Researcher: The target is the DUF2917 domain-containing protein from Verrucomicrobiaceae.
Target sequence: MQIFLNRRAVASLDLTGGDRLRLTTADGAAWVTIEGSPDDSILTSSSSLEFAGPGRLVIEALESDMIVQAGSLQKRIHEPLLLVTH
Starting minibinder, the first template: SEKEAVLAWANELEREIKGLTELLWPKRNESPELRRLVEPQREPKVMFQYYLIKFKEDPSSVEVSTLEDYFDEFKELAEEALDYAEENQ

Predicted structure:
């Protein structure tokens, strides 16, 4: 699944129990977290991130328009809600 | 080297950010005032971490003042939250 983000746009993905998601990007940087958690991760082209549900995964493009690749071991997660929040 | 000196300084600041986050994040639900002071700390923390990653990759791409400014933004909120928590314990 590809997630298209304009700079500083935010997407959210709801993960259920047993969901596992791998995030990658070819370019740019994104701030990634699980809603309610203090833990923050930064996705760059030099890394991949994995997340396990349940929870709401939140992804924000930091500096540029970017594409985030999301690979699931279960069914695909649908297109994100594109919001500009601050 | 200058790069090594900046990294040693930044590592000290990351340690402080981690300690304050571990102390303050659990308090965010104690009152609306603490929530308002603690939750906004995430962005300057993340931006500090992001620019530190960029500095490690290419020291010329990041001004040291950028790292300082994000740390100062985080610290101001964190210290205000600590002061509030101590006054209302």

Modeller: The structures and the outcomes are both computed: they reflect how good each interface is predicted to be, and no experiment stands behind them.

Researcher: The first step is Y50K, on helix 2 of the binder. What happens?

Modeller: Y50K is predicted to bind much more weakly, so the template stays as it is. The template's Tyr50 lies against target Ala29, Ile42, Leu62 and Glu63, and also hydrogen-bonds to Glu63. With Lys50, the model finds no placement it trusts. Lysine could in principle pair with Glu63, but it probably can't replace the tyrosine's broad contact with the nonpolar residues.

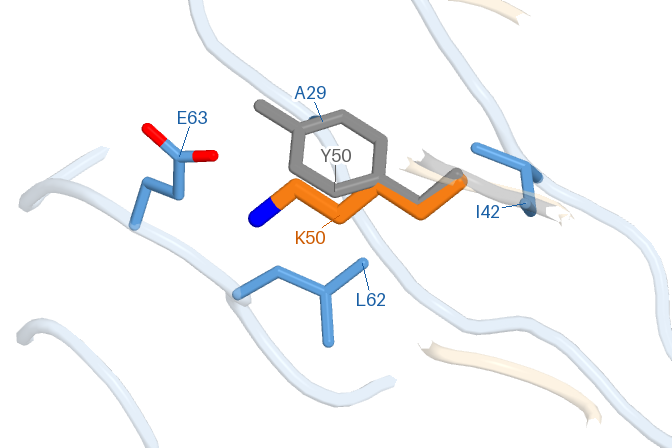
Y50K laid onto the earlier design's pose, with the old side chain in gray, the new one in orange and target residues Ala29, Ile42, Leu62 and Glu63 in blue. Throughout, dashed lines are the polar contacts of just the one model drawn; the discussion ignores those that don't recur across predictions.

Researcher: Next is K54R, one turn further along helix 2. Does swapping one positive side chain for another matter?

Modeller: Hardly: predicted affinity stays about level, and the template is kept. Lys54 forms a salt bridge with target Glu63, and Arg54 forms the same one. The likely reason is that both side chains are long and positively charged.

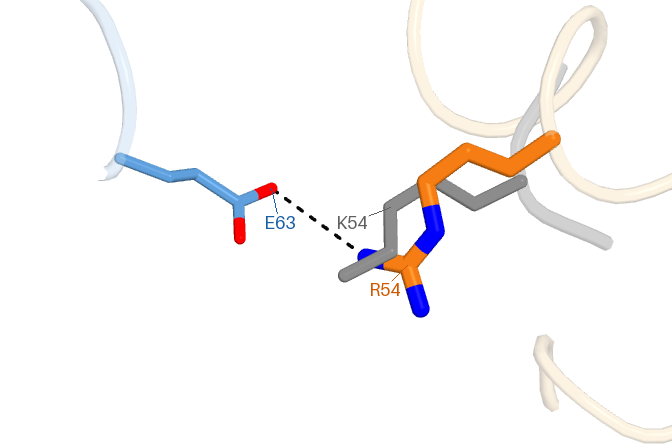
K54R beside target residue Glu63.

Researcher: What about E57I, also on helix 2?

Modeller: Predicted affinity falls sharply, and the replacement is dropped. Glu57 has only a slight contact with target Ser46, while the isoleucine variant gives no dependable pose. Ile57 can't hydrogen-bond through its side chain, which may make it a poor partner for a serine, but so slight a contact doesn't really explain so large a drop.

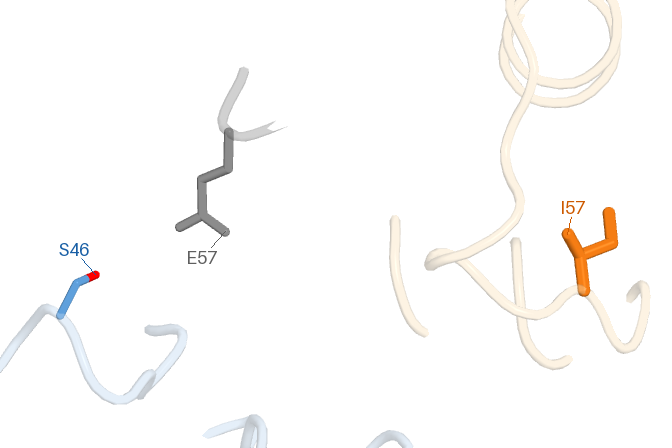
E57I laid onto the earlier design's pose, near target residue Ser46.

Researcher: Back to position 50, with Y50I. This one is nonpolar.

Modeller: It is still predicted to bind more weakly, though the drop is smaller than with lysine. The template keeps Tyr50. Isoleucine can't make the hydrogen bond to target Glu63, and it is smaller than tyrosine, so it probably covers less of Ala29, Ile42 and Leu62. The model isn't sure of this pose either.

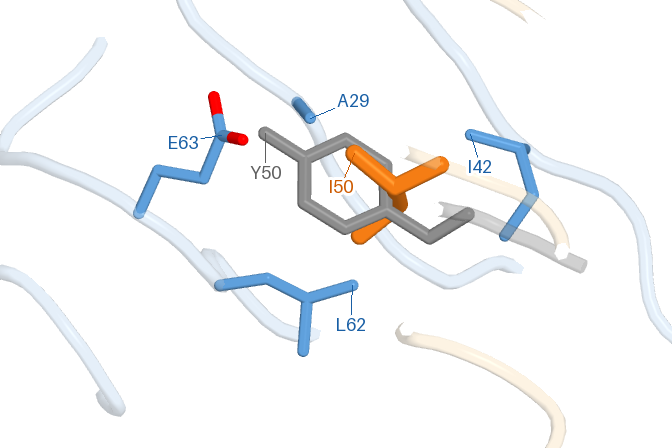
Y50I with target residues Ala29, Ile42, Leu62 and Glu63.

Researcher: Now a pair on helix 2, R42S+K54H.

Modeller: The pair is predicted to bind far more weakly, and neither replacement is carried forward. Arg42 is the busiest residue in the template: it lies against target Trp31, Thr33 and Pro38, hydrogen-bonds to Thr33 and to the backbone of Ser37 and Asp39, and pairs with the charge of Asp40. Lys54 holds Glu63. Serine is short and uncharged, so losing Arg42's reach is a plausible cause, but the two changes can't be separated and the new pose is unreliable.

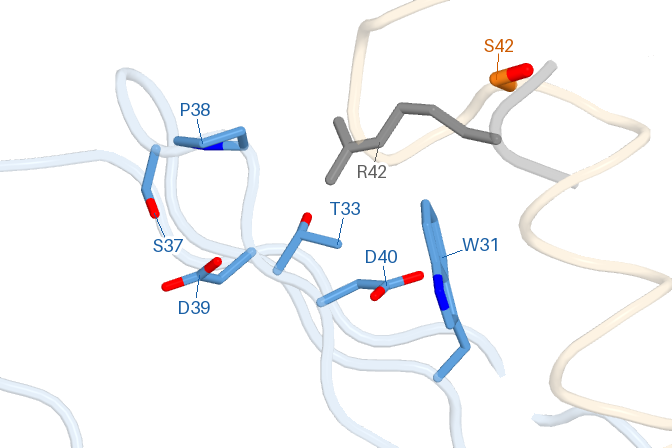
R42S with target residues Trp31, Thr33, Ser37, Pro38, Asp39 and Asp40.

Researcher: The next step is Q49M, on helix 2 beside Tyr50.

Modeller: Q49M is predicted to bind more tightly, and it becomes part of the template. Gln49 only grazes target Ile42, whereas Met49 sits firmly against both Ile42 and Asp40. Nearby, Val46 gains contact with Leu62 while Tyr50 loses Ile42. A nonpolar side chain probably suits Ile42 better than a polar one does.

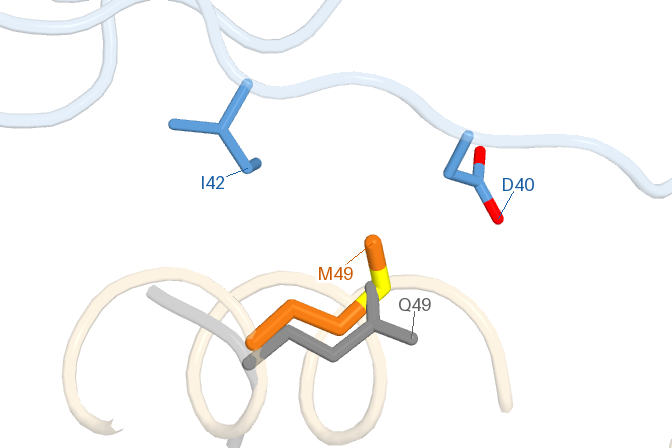
Q49M with target residues Asp40 and Ile42.

Researcher: With Met49 in place, take T21I+Y50M. Position 21 is on helix 1.

Modeller: Predicted affinity drops steeply, so the template keeps Thr21 and Tyr50. Thr21 is only lightly in contact with target Pro38; Tyr50 touches Ala29 and Glu63 and hydrogen-bonds to Glu63. Methionine can't form that side-chain hydrogen bond, which may contribute. The variant has no trustworthy pose, though, and this pair alone doesn't show which change does the harm.

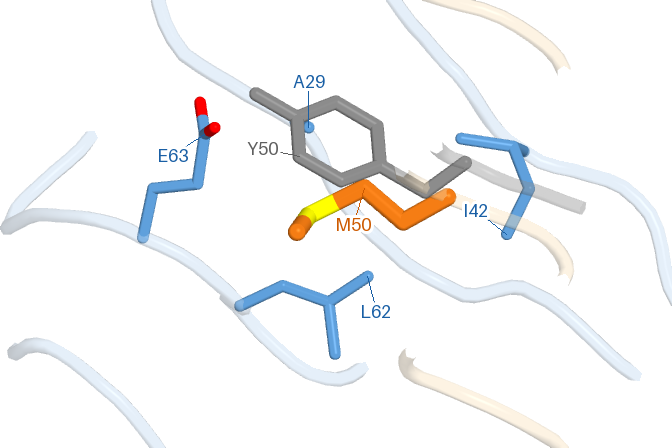
Y50M with target residues Ala29, Ile42, Leu62 and Glu63.

Researcher: And R42T+V46W, both on helix 2?

Modeller: Much weaker binding is predicted, and both are left out. Arg42 now contacts target Trp31, Thr33, the Ser37 backbone and Asp40, while Val46 nestles against Trp31, Asp40 and Leu62. Threonine lacks arginine's charge and length, and tryptophan is far bulkier than valine. Either could upset the fit, but the contacts can't say which, since the modelled pose is uncertain.

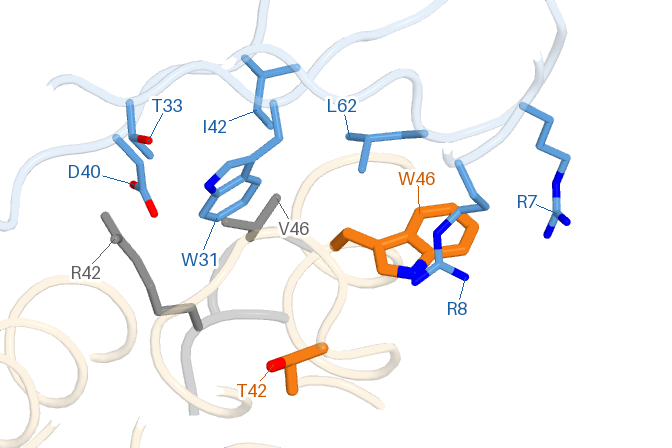
R42T+V46W with target residues Arg7, Arg8, Trp31, Thr33, Asp40, Ile42 and Leu62.

Researcher: The next pair spans two helices: R28G on helix 1 and M49Y on helix 2.

Modeller: R28G+M49Y is predicted to bind more weakly, so Arg28 and Met49 stay. Arg28 hydrogen-bonds to the backbone of target Gly36, and Gly28 has no lasting contact there. Tyr49 has a looser hold on Asp40 and Ile42 than Met49 had. Arg42's hydrogen bond to Thr33 and Val46's contact with Leu62 disappear too. Glycine has no side chain to reach with, which probably accounts for the loss at Gly36, but the overall result belongs to the pair.

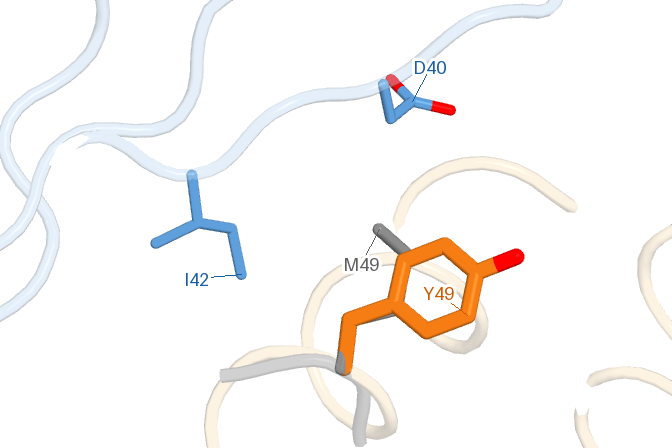
M49Y with target residues Asp40 and Ile42.

Researcher: How does E43N+I53L do on helix 2?

Modeller: Predicted affinity falls a long way, and the template is unchanged. Glu43 forms a salt bridge with target Arg8, and Ile53 rests on Ile42. Asparagine has no charge to offer Arg8, a likely weakness. Leucine is as nonpolar as isoleucine, so its part is harder to judge, and the model commits to no pose for the pair.

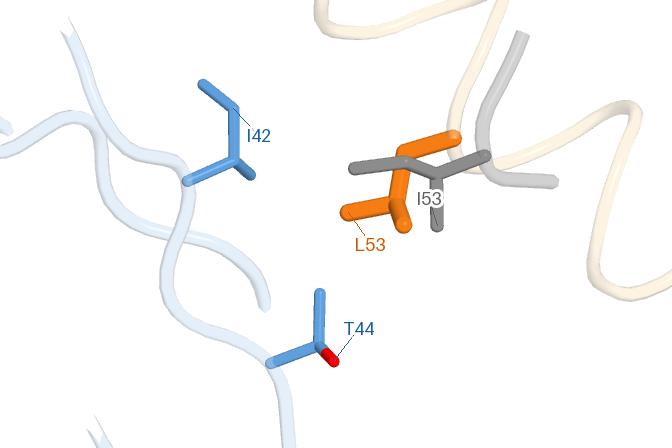
I53L with target residues Ile42 and Thr44.

Researcher: Then E43L, on its own?

Modeller: It is predicted to bind more weakly, and Glu43 is kept. Leu43 merely grazes target Arg8 and Trp31, and the salt bridge is gone. There are gains elsewhere: Arg42 reaches Pro38, Tyr50 reaches Ile42, and binder Tyr51 hydrogen-bonds to Glu63. Val46, however, loses Leu62. Leaving Arg8 without a charged partner is probably costly enough to outweigh those gains.

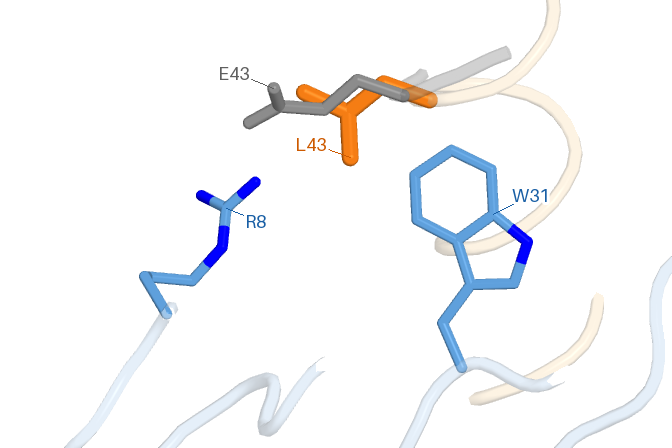
E43L with target residues Arg8 and Trp31.

Researcher: T21I comes up again, this time alone.

Modeller: Alone, it is still predicted to bind far more weakly, so Thr21 remains. Thr21 has only a light contact with target Pro38, and the isoleucine variant yields no reliable pose. Isoleucine is bulkier and may not fit there, but the listed contacts don't explain a fall this large.

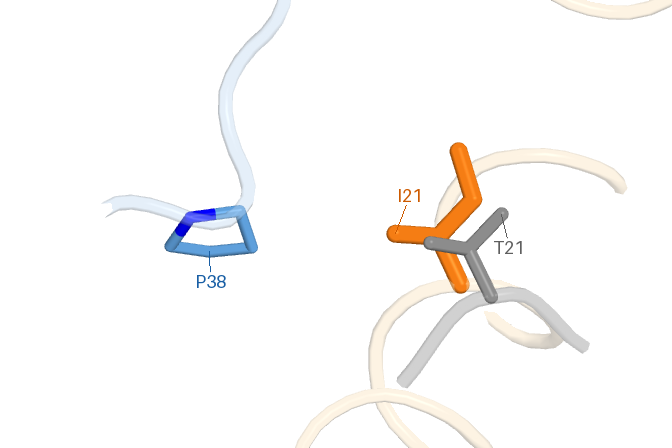
T21I near target residue Pro38.

Researcher: What if the charge at position 43 is reversed, with E43K?

Modeller: Predicted affinity falls, and the template keeps its glutamate. Lys43 places a positive charge close to target Arg8, also positive, where Glu43 had made a salt bridge. It does find a new partner in target Glu60, and Arg42 and Tyr50 gain contact with Pro38 and Ile42. Against that, Trp25 loses its hydrogen bond to the Gly36 backbone and Val46 loses Leu62. Repulsion from Arg8 is the likeliest reason.

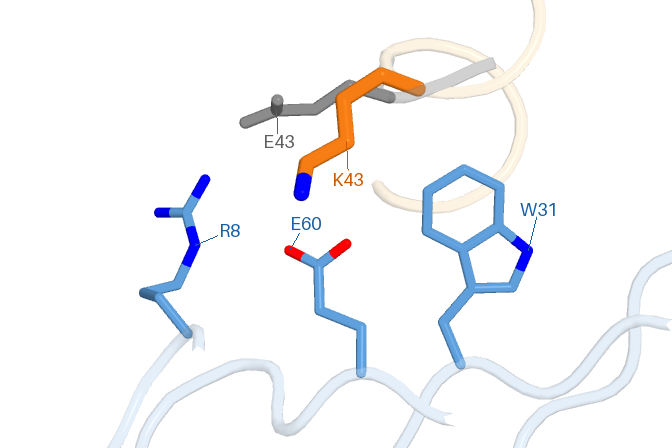
E43K with target residues Arg8, Trp31 and Glu60.

Researcher: Another pair across the helices: R28K+R42E.

Modeller: It is predicted to bind much more weakly, and both arginines stay. Arg28 hydrogen-bonds to target Gly36's backbone, and Arg42 pairs with Asp40 besides contacting Trp31, Thr33 and Ser37. Glu42 would bring a negative charge towards the negative Asp40, a probable clash of charges. R28K keeps its charge, but its share can't be isolated, and no pose is convincing.

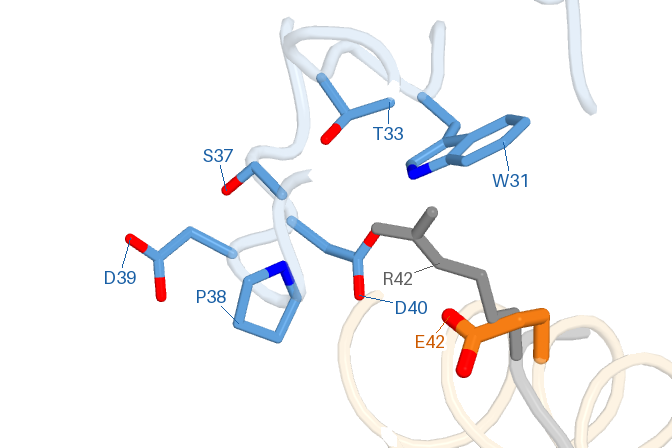
R42E laid onto the earlier design's pose, with target residues Trp31, Thr33, Ser37, Pro38, Asp39 and Asp40.

Researcher: And W25T, on helix 1?

Modeller: W25T is predicted to bind more weakly, so the tryptophan is retained. Trp25 covers target Ser37 and Pro38 and hydrogen-bonds to the Gly36 backbone; Thr25 keeps only Pro38. Binder residues Thr21 and Glu22 move onto Pro38, but Arg42 trades Asp40 for Glu60 and loses its hydrogen bonds to Thr33 and the Ser37 backbone. Threonine is probably too small to fill the tryptophan's place.

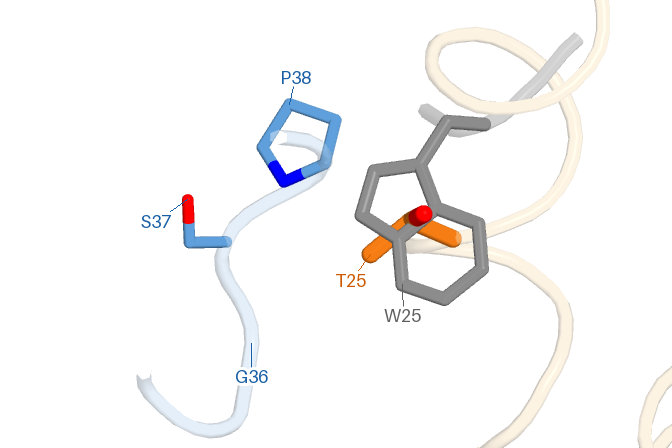
W25T with target residues Gly36, Ser37 and Pro38.

Researcher: The next step is Y50L+E76S, the second of these on helix 3.

Modeller: Predicted affinity rises by a large margin, and both replacements enter the template. Leu50 gives up Tyr50's hydrogen bond to target Glu63 but stays against Ala29 and Glu63 and adds Leu62. Arg42 loses its hydrogen bond to Thr33. Position 76 has no steady target contact before or after. Leucine's nonpolar side chain plausibly suits Leu62, yet the contacts don't account for so big a gain, and the pair leaves the credit undivided.

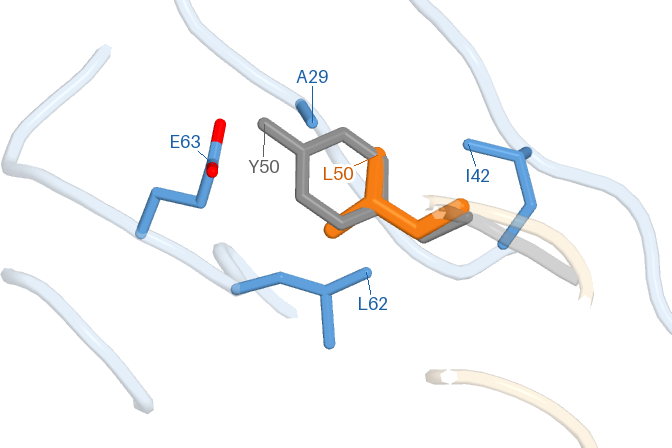
Y50L with target residues Ala29, Ile42, Leu62 and Glu63.

Researcher: On that template, what does R28L+R42Q do?

Modeller: It is predicted to bind far more weakly, and both are rejected. Arg28, by now only lightly touching target Gly36, gives way to a leucine with no steady contact. Gln42 keeps Trp31 but loses Asp40 and the Ser37 backbone. Trp25, Lys45 and Val46 also lose contacts, with Gly36, Pro38 and Asp40 respectively. Glutamine has no charge to pair with Asp40, a likely part of the problem, though the two changes come together.

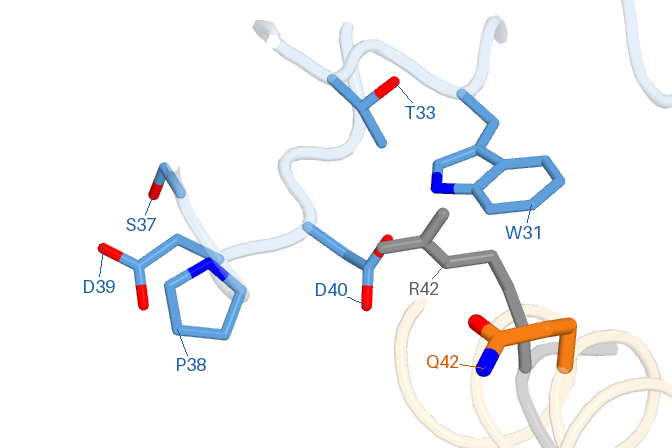
R42Q with target residues Trp31, Thr33, Ser37, Pro38, Asp39 and Asp40.

Researcher: Which design stands at the end?

Modeller: The template carrying Q49M, Y50L and E76S, which is predicted to bind far more tightly than the starting design.
Final design: SEKEAVLAWANELEREIKGLTELLWPKRNESPELRRLVEPQREPKVMFMLYLIKFKEDPSSVEVSTLEDYFDEFKSLAEEALDYAEENQ

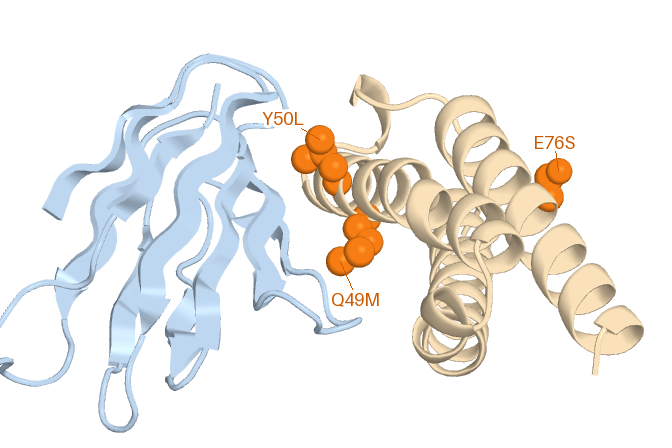
The whole final complex, with the target in pale blue, the binder in pale orange and the side chains that differ from the start as orange spheres.

Researcher: So what does this target want from a binder?

Modeller: The predictions favor a nonpolar patch on helix 2 ringed by matched charges. Met49 and Leu50, with Val46 and Ile53, cover target Ile42, Leu62 and Ala29. Shape seems to matter as well as polarity: at position 50, isoleucine falls short, as does lysine, and leucine's success came alongside E76S.

Around the patch, the predictions favor a negative side chain at 43 for Arg8, where asparagine, leucine and lysine all do worse, the first only in a pair. They favor a positive one at 54 for Glu63, either lysine or arginine. Arg42 looks central, facing Asp40 and Trp31; serine, threonine, glutamate and glutamine all fail there, though always with a second change. Lys45 also pairs with Asp40, but it is never varied.

On helix 1, a large aromatic at 25 is favored over Gly36, Ser37 and Pro38. Avoid isoleucine at 21 and 57, even though the contacts don't fully show why, and avoid placing like charges near Arg8 or, more tentatively, Asp40.